# Antibody variants against the MerR helix-turn-helix domain

The target is the HTH merR-type domain of the mercuric resistance operon regulatory protein from Shigella flexneri.

Target sequence: NLTIGVFAKAAGVNVETIRFYQRKGLLREPDKPYGSIRRYGEADVVRVKFVKSAQRLGFSLDEIAELLRL

Starting antibody Fv, numbered sequentially along each chain: VH: QVQLVQSGAEVKKPGASVKVSCKAFGYTFTYYLIHWVRQAPGQGLEWVGWIISKSGRTNYAQKFQGRVTMTRDTSISTAYMELSRLRSDDTAVYYCARSKGPFFALDIWGQGTMVTVSS VL: DIQMTQSPSSVSASVGDRVTIACRASESVYIILNWYQQRPGKAPQLLIYAASTLQSGVPSRFSGSGSGTDFTLTINSLQPEDFATYYCQQGLGTTLTFGGGTKLEIK

Computed backbone of the complex, before any changes:
């Protein structure tokens, strides 16, 4: 399990990009237990890499969301 | 039952084009991606590209950029792959296969279409 | 492109044997690694996805393991219908790459 900063580095994006994807519903936001830090796993890294790659190919965020709902 | 049915074998001369069809049955066509994968005689599998059935957006392997065009007709649940400027090393069985989202597991495959390119 | 290397390229085995097939990626593909079986003259069929999850209808004698760069397909107690060619495939990002295949032959 990764902290958000380590997660962003592993995914090749900055933390702001992670939060943007979360706000757009493209990436889950893990639960934050009281007094604790949100944790991320391999599935989250894979998902960010997919979203980033699709954006580079010119897909809109709506199209990417549709692919992810599949 | 869920299946993909492809058009029949083709024999082409170098320089020509070929268009292979892939008709989907038994599932909602627009919920999946269609991939094209080819296999030269006695050789392994080579990914050609995919198309999003709903939007028609495509992504091609770099090797095929500029020679391949993938399209679909959602009204008849059919995907197409057209390969132009054929050469003898394009001789292969061309498969269509479906997948979902970020895992790209190809869970249903068509029967394959043999394309032979010879002078 | 991510290179996928399978080993061995072929293996001879008997009915009842346990066989392992390796797949190595040139960079981490996390768990985005799928395995296919292709019998002679037939289209490939999905066996395992996400490194270790059996596709519906696949016998439990098949199993997959690994993450990152190193993956293994294991077949316990080979059956006559298991003599086929096996391919690994990575699907990280938006592109796919297959391994070169491993042909499993009857001894």
């Amino acid at each position: 399990n990764l902290t958000i900063g380590v997660f962003a580095k592993a995914a090749g994006v900055n933390v702001e990009t992670i939060r943007f994807y979360q706000r757009k519903g493209l990436l889950r936001e893990p639960d934050k237990p009281y007094g604790s830090i949100r944790r991320y796993g391999e599935a989250d890294v894979v998902r960010v890499k997919f979203v980033k790659s699709a954006q580079r190919l010119g897909f809109s965020l709506d199209e990417i969301a549709e692919l992810l709902r599949l | 039952q869920v299946q993909l049915v492809q058009s029949g074998a083709e024999v082409k001369k170098p320089g020509a084009s070929v268009k292979v069809s892939c008709k989907a049955f038994g599932y909602t066509f627009t919920y999946y991606l269609i991939h094209w994968v080819r296999q030269a005689p006695g050789q392994g599998l080579e990914w050609v590209g995919w198309i999003i059935s709903k939007s028609g957006r495509t992504n091609y392997a770099q090797k095929f950029q500029g020679r391949v065009t993938m399209t679909r007709d959602t009204s008849i649940s059919t995907a197409y792959m057209e390969l132009s400027r054929l050469r003898s090393d394009d001789t292969a069985v061309y498969y269509c296969a479906r997948s979902k989202g970020p895992f790209f597991a190809l869970d249903i495959w068509g029967q394959g279409t043999m394309v032979t390119v010879s002078s | 492109d991510i290179q996928m290397t399978q080993s061995p390229s072929s293996v001879s085995a008997s009915v009842g044997d346990r066989v392992t097939i390796a797949c190595r990626a040139s960079e981490s593909v996390y768990i985005i690694l799928n395995w296919y079986q292709q019998r002679p003259g037939k289209a490939p069929q999905l066996l395992i996805y996400a490194a270790s999850t059996l596709q519906s209808g696949v016998p439990s004698r098949f199993s997959g393991s690994g993450s990152g760069t190193d993956f293994t397909l294991t077949i316990n107690s080979l059956q006559p219908e298991d003599f086929a060619t096996y391919y690994c495939q990575q699907g990280l990002g938006t592109t796919l790459t297959f391994g070169g295949g491993t042909k499993l032959e009857i001894k």

Every structure and binding outcome here is predicted by computation, and none has been measured.

## Step 1: heavy-chain L33F

Heavy-chain L33F, in CDR-H1, increases predicted affinity. The starting antibody cannot be placed reliably on the target, whereas Phe33 now rests against target Leu67. The larger ring plausibly fills a hydrophobic space better than leucine does. This variant becomes the reference, the design on which further changes are made and judged.

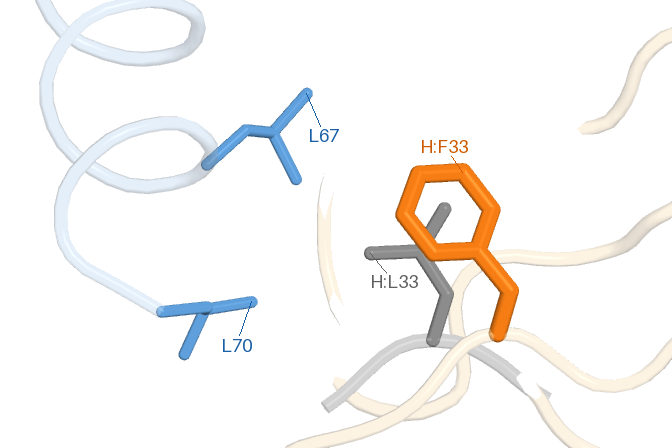
Heavy-chain L33F near target Leu67 and Leu70, with the old side chain gray, the new one orange and target residues blue. Here and below, any dashes link polar atoms that lie close in one sampled model; the text counts only contacts that most of the models share.

## Step 2: heavy-chain W50A + light-chain I31N

With heavy-chain W50A + light-chain I31N, predicted affinity decreases sharply. In the reference, Trp50 of CDR-H2 covers target Leu57 and Phe59, while Ile31 of CDR-L1 only grazes target Glu42. The variant has no dependable binding geometry. Loss of the broad indole surface is the likelier cause, although the pair cannot establish that. Neither change is kept.

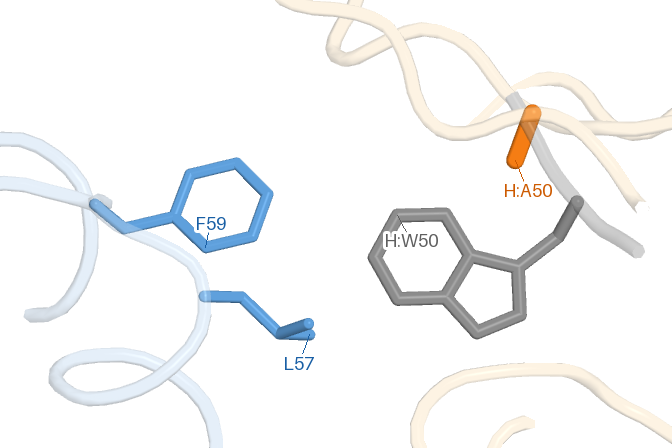
Heavy-chain W50A beside target Leu57 and Phe59.

## Step 3: heavy-chain F104S + light-chain Y30A

Heavy-chain F104S + light-chain Y30A leaves predicted affinity about level, so the reference stands. In CDR-H3, serine gives up a marginal contact with target Phe50. Light-chain Tyr30 spans target Glu42, Val45, Val46 and Lys49, but alanine reaches only Glu42.

Elsewhere, heavy-chain Pro102 gains target Leu67 and Leu70, and heavy-chain Phe103 gains target Phe50, while CDR-H2 loses some packing and a salt bridge. This redistribution may offset the missing rings.

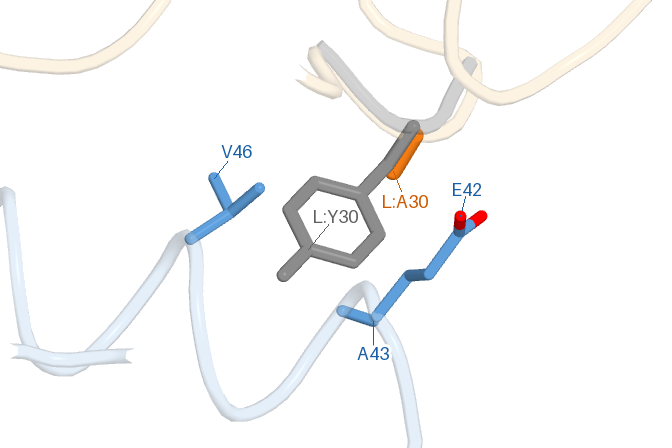
Light-chain Y30A near target Glu42, Ala43 and Val46, with the old binder overlaid on the new pose.

## Step 4: heavy-chain R57T

Predicted affinity decreases with heavy-chain R57T. Arg57, in CDR-H2, hydrogen-bonds to the backbone of target Leu57 and Gly58, lies against target Phe59 and forms a salt bridge with target Glu63. Threonine retains only the Phe59 contact, probably because it lacks both reach and charge. Arginine stays.

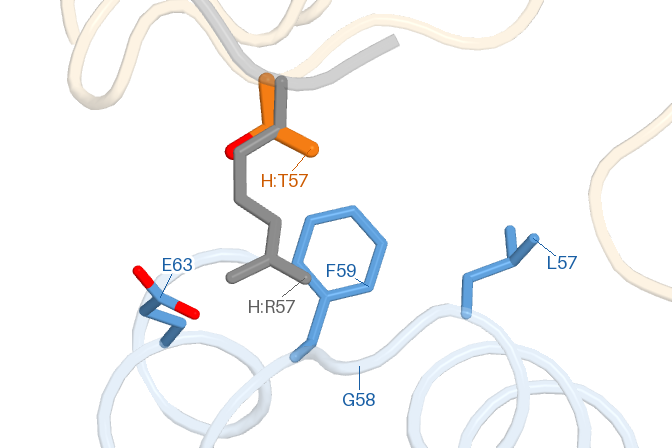
Heavy-chain R57T with target Leu57, Gly58, Phe59 and Glu63.

## Step 5: heavy-chain R57F

Heavy-chain R57F also decreases predicted affinity and is set aside. The modelled complex is too uncertain to assign contacts, but phenylalanine cannot supply arginine's hydrogen bonds or salt bridge. Bulk alone appears insufficient here.

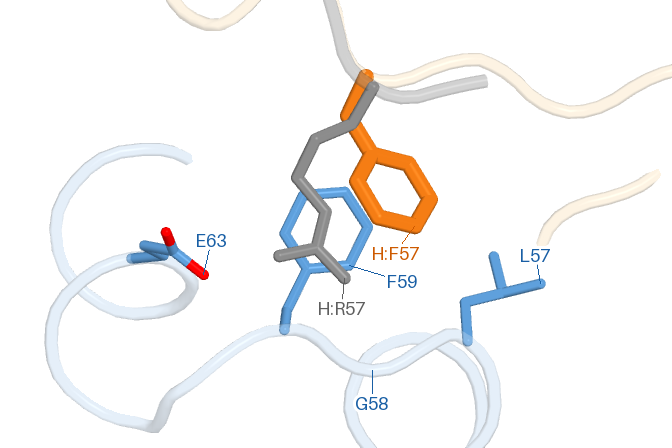
Heavy-chain R57F with target Leu57, Gly58, Phe59 and Glu63.

## Step 6: light-chain I32A

With light-chain I32A, in CDR-L1, predicted affinity increases. Both side chains touch target Val46, so the differences lie elsewhere. Heavy-chain Phe33 gains target Phe50, and heavy-chain Pro102 gains target Val46 and Arg47, while heavy-chain Asn59 and light-chain Tyr30 and Thr94 give up some packing. The smaller residue may let the heavy-chain loops settle closer to the target. Ala32 joins the reference.

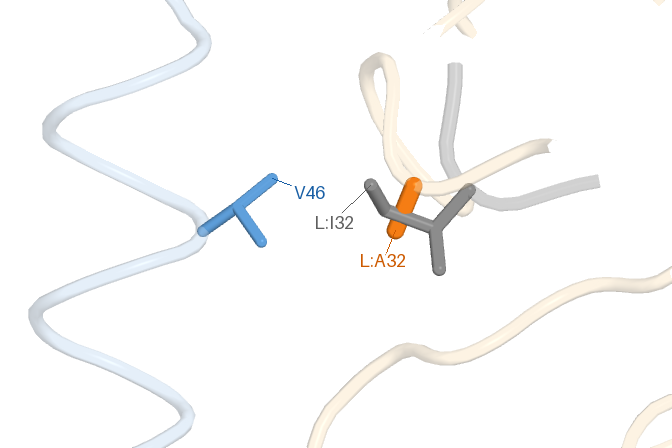
Light-chain I32A beside target Val46.

## Step 7: heavy-chain I52Y + K100W

Heavy-chain I52Y + K100W increases predicted affinity, and both changes enter the reference. In CDR-H2, Tyr52 preserves isoleucine's contacts with target Phe59 and Leu67 and extends to Glu63. In CDR-H3, Trp100 lies against target Arg69, giving up lysine's hydrogen bond to that residue's backbone and its contact with target Leu70.

CDR-H1 also engages further: its Tyr31 meets target Glu66, its Tyr32 hydrogen-bonds to target Arg69, and its Phe33 reaches target Phe59. Broader aromatic packing may explain the gain, but neither change can be credited alone.

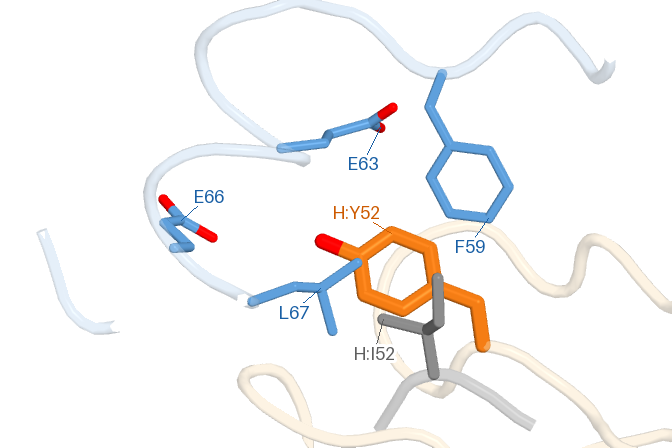
Heavy-chain I52Y among target Phe59, Glu63, Glu66 and Leu67.

## Step 8: heavy-chain Y52N + F104R

Heavy-chain Y52N + F104R brings a large decrease in predicted affinity and is dropped. Asn52 holds target Phe59 but loses Glu63 and Leu67, and heavy-chain Arg57 parts from target Leu57. Arg104 still meets target Phe50. Both thinner packing and a new charge beside a hydrophobic surface could contribute.

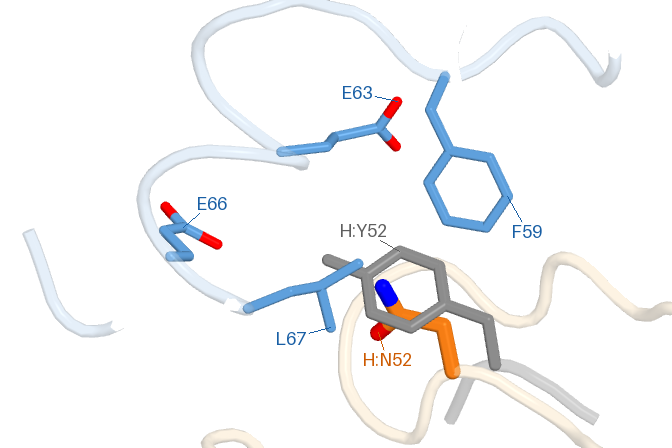
Heavy-chain Y52N among target Phe59, Glu63, Glu66 and Leu67.

## Step 9: heavy-chain Y52K + F103V

Under heavy-chain Y52K + F103V, predicted affinity decreases steeply. Lys52 keeps target Phe59 and Leu67 but loses Glu63, despite their opposite charges. In CDR-H3, Val103 only brushes target Val46, which phenylalanine contacts fully. Either missing ring may matter, and the reference retains both.

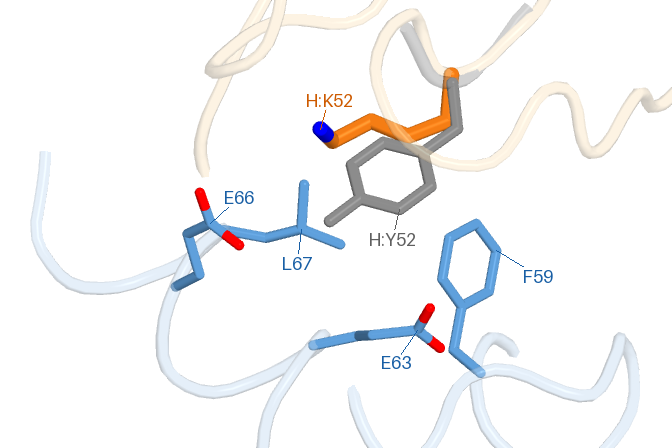
Heavy-chain Y52K among target Phe59, Glu63, Glu66 and Leu67.

## Step 10: heavy-chain W50M + F104Y

Heavy-chain W50M + F104Y decreases predicted affinity and is not kept. Met50 makes no stable contact where tryptophan covers target Leu57 and Phe59, whereas Tyr104 preserves the contact with target Phe50. This suggests, without isolating the cause, that a flexible hydrophobic chain is a poor substitute for the flat indole.

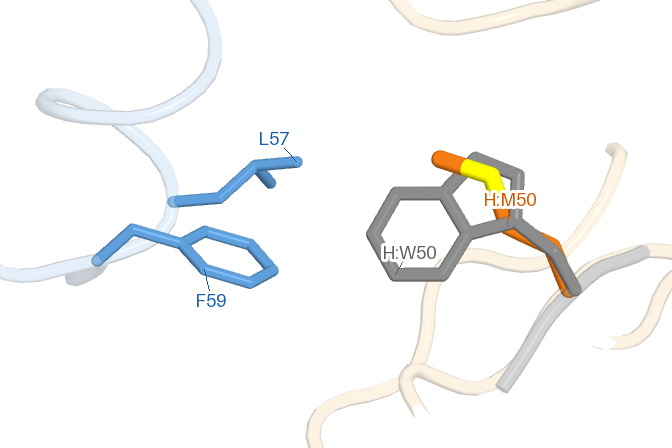
Heavy-chain W50M beside target Leu57 and Phe59.

## Step 11: heavy-chain Y52D + light-chain L92G

For heavy-chain Y52D + light-chain L92G, predicted affinity decreases greatly, and no reliable complex emerges. Aspartate replaces the ring against target Phe59, Glu63 and Leu67, and may be repelled by the glutamate. In CDR-L3, glycine removes the side chain that meets target Val46 and Lys49. The reference is unchanged.

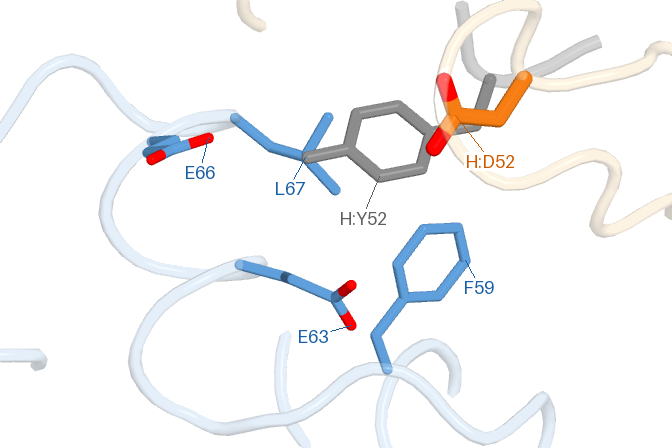
Heavy-chain Y52D among target Phe59, Glu63, Glu66 and Leu67.

## Step 12: heavy-chain P102V + light-chain G93W

Heavy-chain P102V + light-chain G93W decreases predicted affinity. Val102 retains proline's contacts with target Val46, Arg47 and Phe50 but loses Leu68. Light-chain Gly93 skims target Lys49, Phe50 and Ser53, while tryptophan settles against Ser53 alone. CDR-H1 loses contacts with target Phe50, Glu66 and Arg69. Altered loop shape or added bulk may shift the antibody, and neither change is retained.

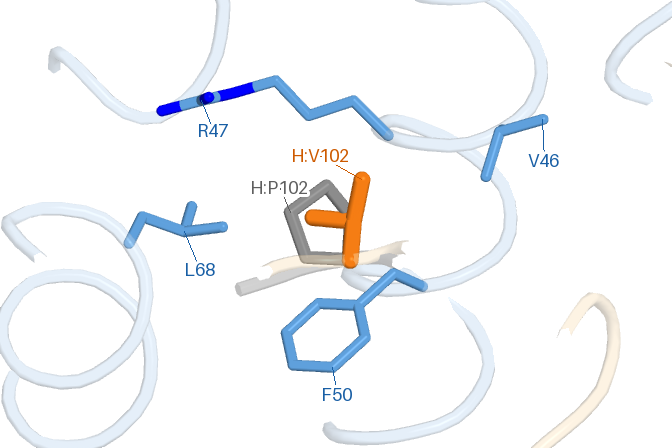
Heavy-chain P102V with target Val46, Arg47, Phe50 and Leu68.

## Step 13: light-chain I31N

With light-chain I31N alone, predicted affinity is essentially unchanged. Ile31 touches target Glu42 and Ala43 in the current reference, and asparagine keeps only Glu42, so the Ala43 contact seems dispensable. This points toward heavy-chain W50A as the cause in step 2, although the reference there differs. Isoleucine stays.

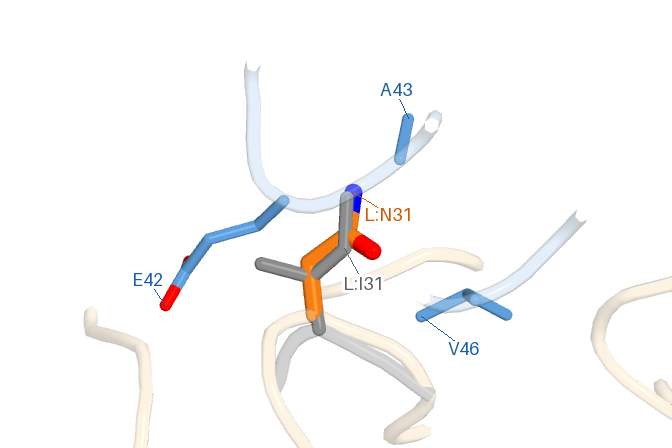
Light-chain I31N near target Glu42, Ala43 and Val46.

## Step 14: light-chain I31F

Light-chain I31F decreases predicted affinity and is discarded. The ring adds target Val46 to the existing Glu42 and Ala43 contacts, yet CDR-H1 loses contacts with target Phe50, Glu66 and Arg69. Extra local packing apparently comes at the expense of the heavy chain's fit.

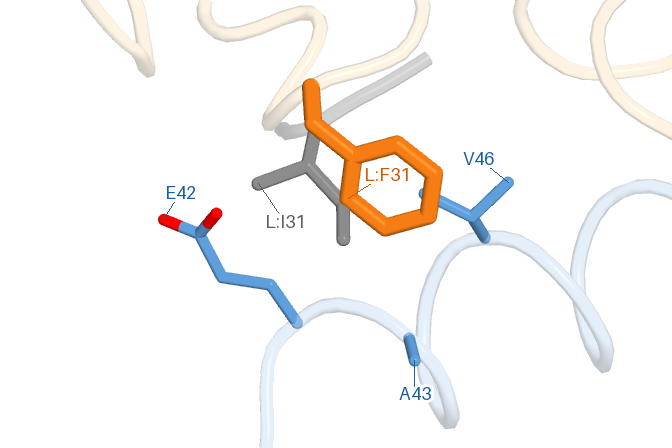
Light-chain I31F near target Glu42, Ala43 and Val46.

## Step 15: light-chain A32K

Light-chain A32K causes a large decrease in predicted affinity. Lysine still touches target Val46, but the same CDR-H1 contacts disappear as in step 14, despite new heavy-chain packing against target Leu57 and Leu70. Alanine outperforms both isoleucine and lysine, which suggests limited room, and burying a charge may add to the cost. Ala32 remains.

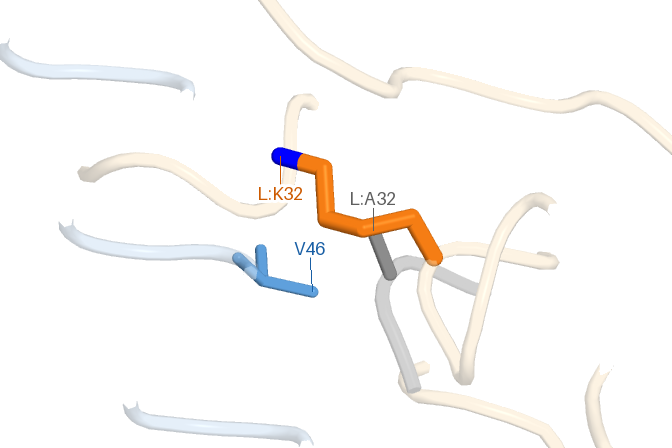
Light-chain A32K beside target Val46.

## Step 16: heavy-chain Y52L + W100K

With heavy-chain Y52L + W100K, predicted affinity decreases, so the reference holds. Leu52 keeps target Phe59 and Leu67 but not Glu63. Where tryptophan simply rests against target Arg69, Lys100 adds hydrogen bonds to the backbone of target Glu66 and Arg69, a salt bridge to Glu66 and contact with Leu67.

However, heavy-chain Lys54 loses its own bridge to target Glu66, and heavy-chain Tyr32 loses its bond to target Arg69. The new polar contacts may merely replace existing ones while aromatic surface is lost.

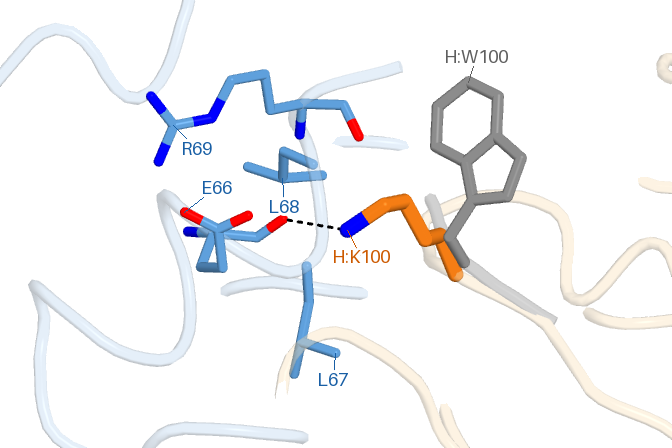
Heavy-chain W100K with target Glu66, Leu67, Leu68 and Arg69.

## Step 17: light-chain I31Y

Light-chain I31Y decreases predicted affinity sharply and is not adopted. Like phenylalanine, tyrosine reaches target Val46 as well as Glu42 and Ala43. Meanwhile, heavy-chain Tyr31, Tyr52 and Arg57 lose packing with target Glu66, Glu63 and Leu57, respectively. A bulky ring again seems to disturb distant contacts, though these do not clearly explain why tyrosine costs more.

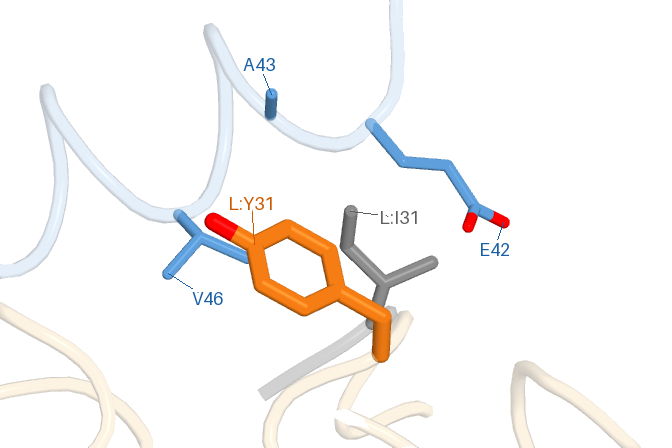
Light-chain I31Y near target Glu42, Ala43 and Val46.

## The final design: heavy-chain L33F + I52Y + K100W + light-chain I32A

The reference from step 7 ranks best overall, with a confidently modelled interface and a large increase in predicted affinity over the start.

Final sequence: VH: QVQLVQSGAEVKKPGASVKVSCKAFGYTFTYYFIHWVRQAPGQGLEWVGWIYSKSGRTNYAQKFQGRVTMTRDTSISTAYMELSRLRSDDTAVYYCARSWGPFFALDIWGQGTMVTVSS VL: DIQMTQSPSSVSASVGDRVTIACRASESVYIALNWYQQRPGKAPQLLIYAASTLQSGVPSRFSGSGSGTDFTLTINSLQPEDFATYYCQQGLGTTLTFGGGTKLEIK

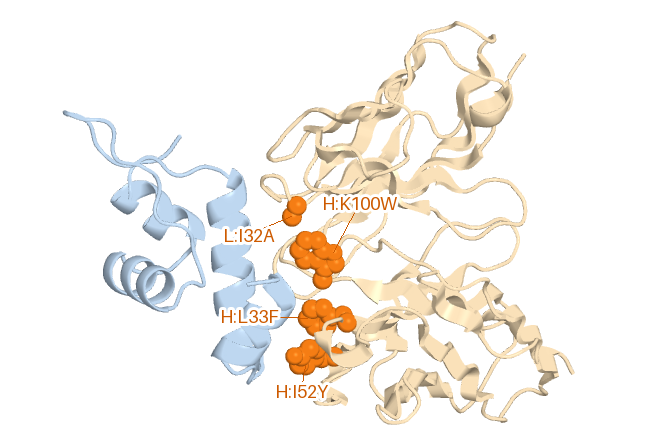
The whole final complex, with the target pale blue, the binder pale orange and side chains that differ from the start as orange spheres.

## What this target wants from a binder

The predictions favor aromatic residues over the target's hydrophobic Phe50, Leu57, Phe59 and Leu67, supplied by heavy-chain Phe33, Trp50 and Tyr52. Tyr52 is supported only together with heavy-chain Trp100, which lies against target Arg69. Around this core, they favor heavy-chain Arg57 for its hydrogen bonds to the target backbone. The best model also pairs heavy-chain Lys54 with target Glu66 and heavy-chain Tyr32 with target Arg69.

Near target Val46, the predictions favor a small alanine at light-chain position 32 and a modest side chain, isoleucine or asparagine, at light-chain position 31. Heavy-chain Pro102 and Phe103 and light-chain Leu92 provide nonpolar packing there, though none is tested alone.

The changes to avoid are rings at light-chain position 31, lysine at light-chain position 32, loss of heavy-chain Arg57 and, on the evidence of paired changes, nonaromatic residues at heavy-chain positions 50 and 52.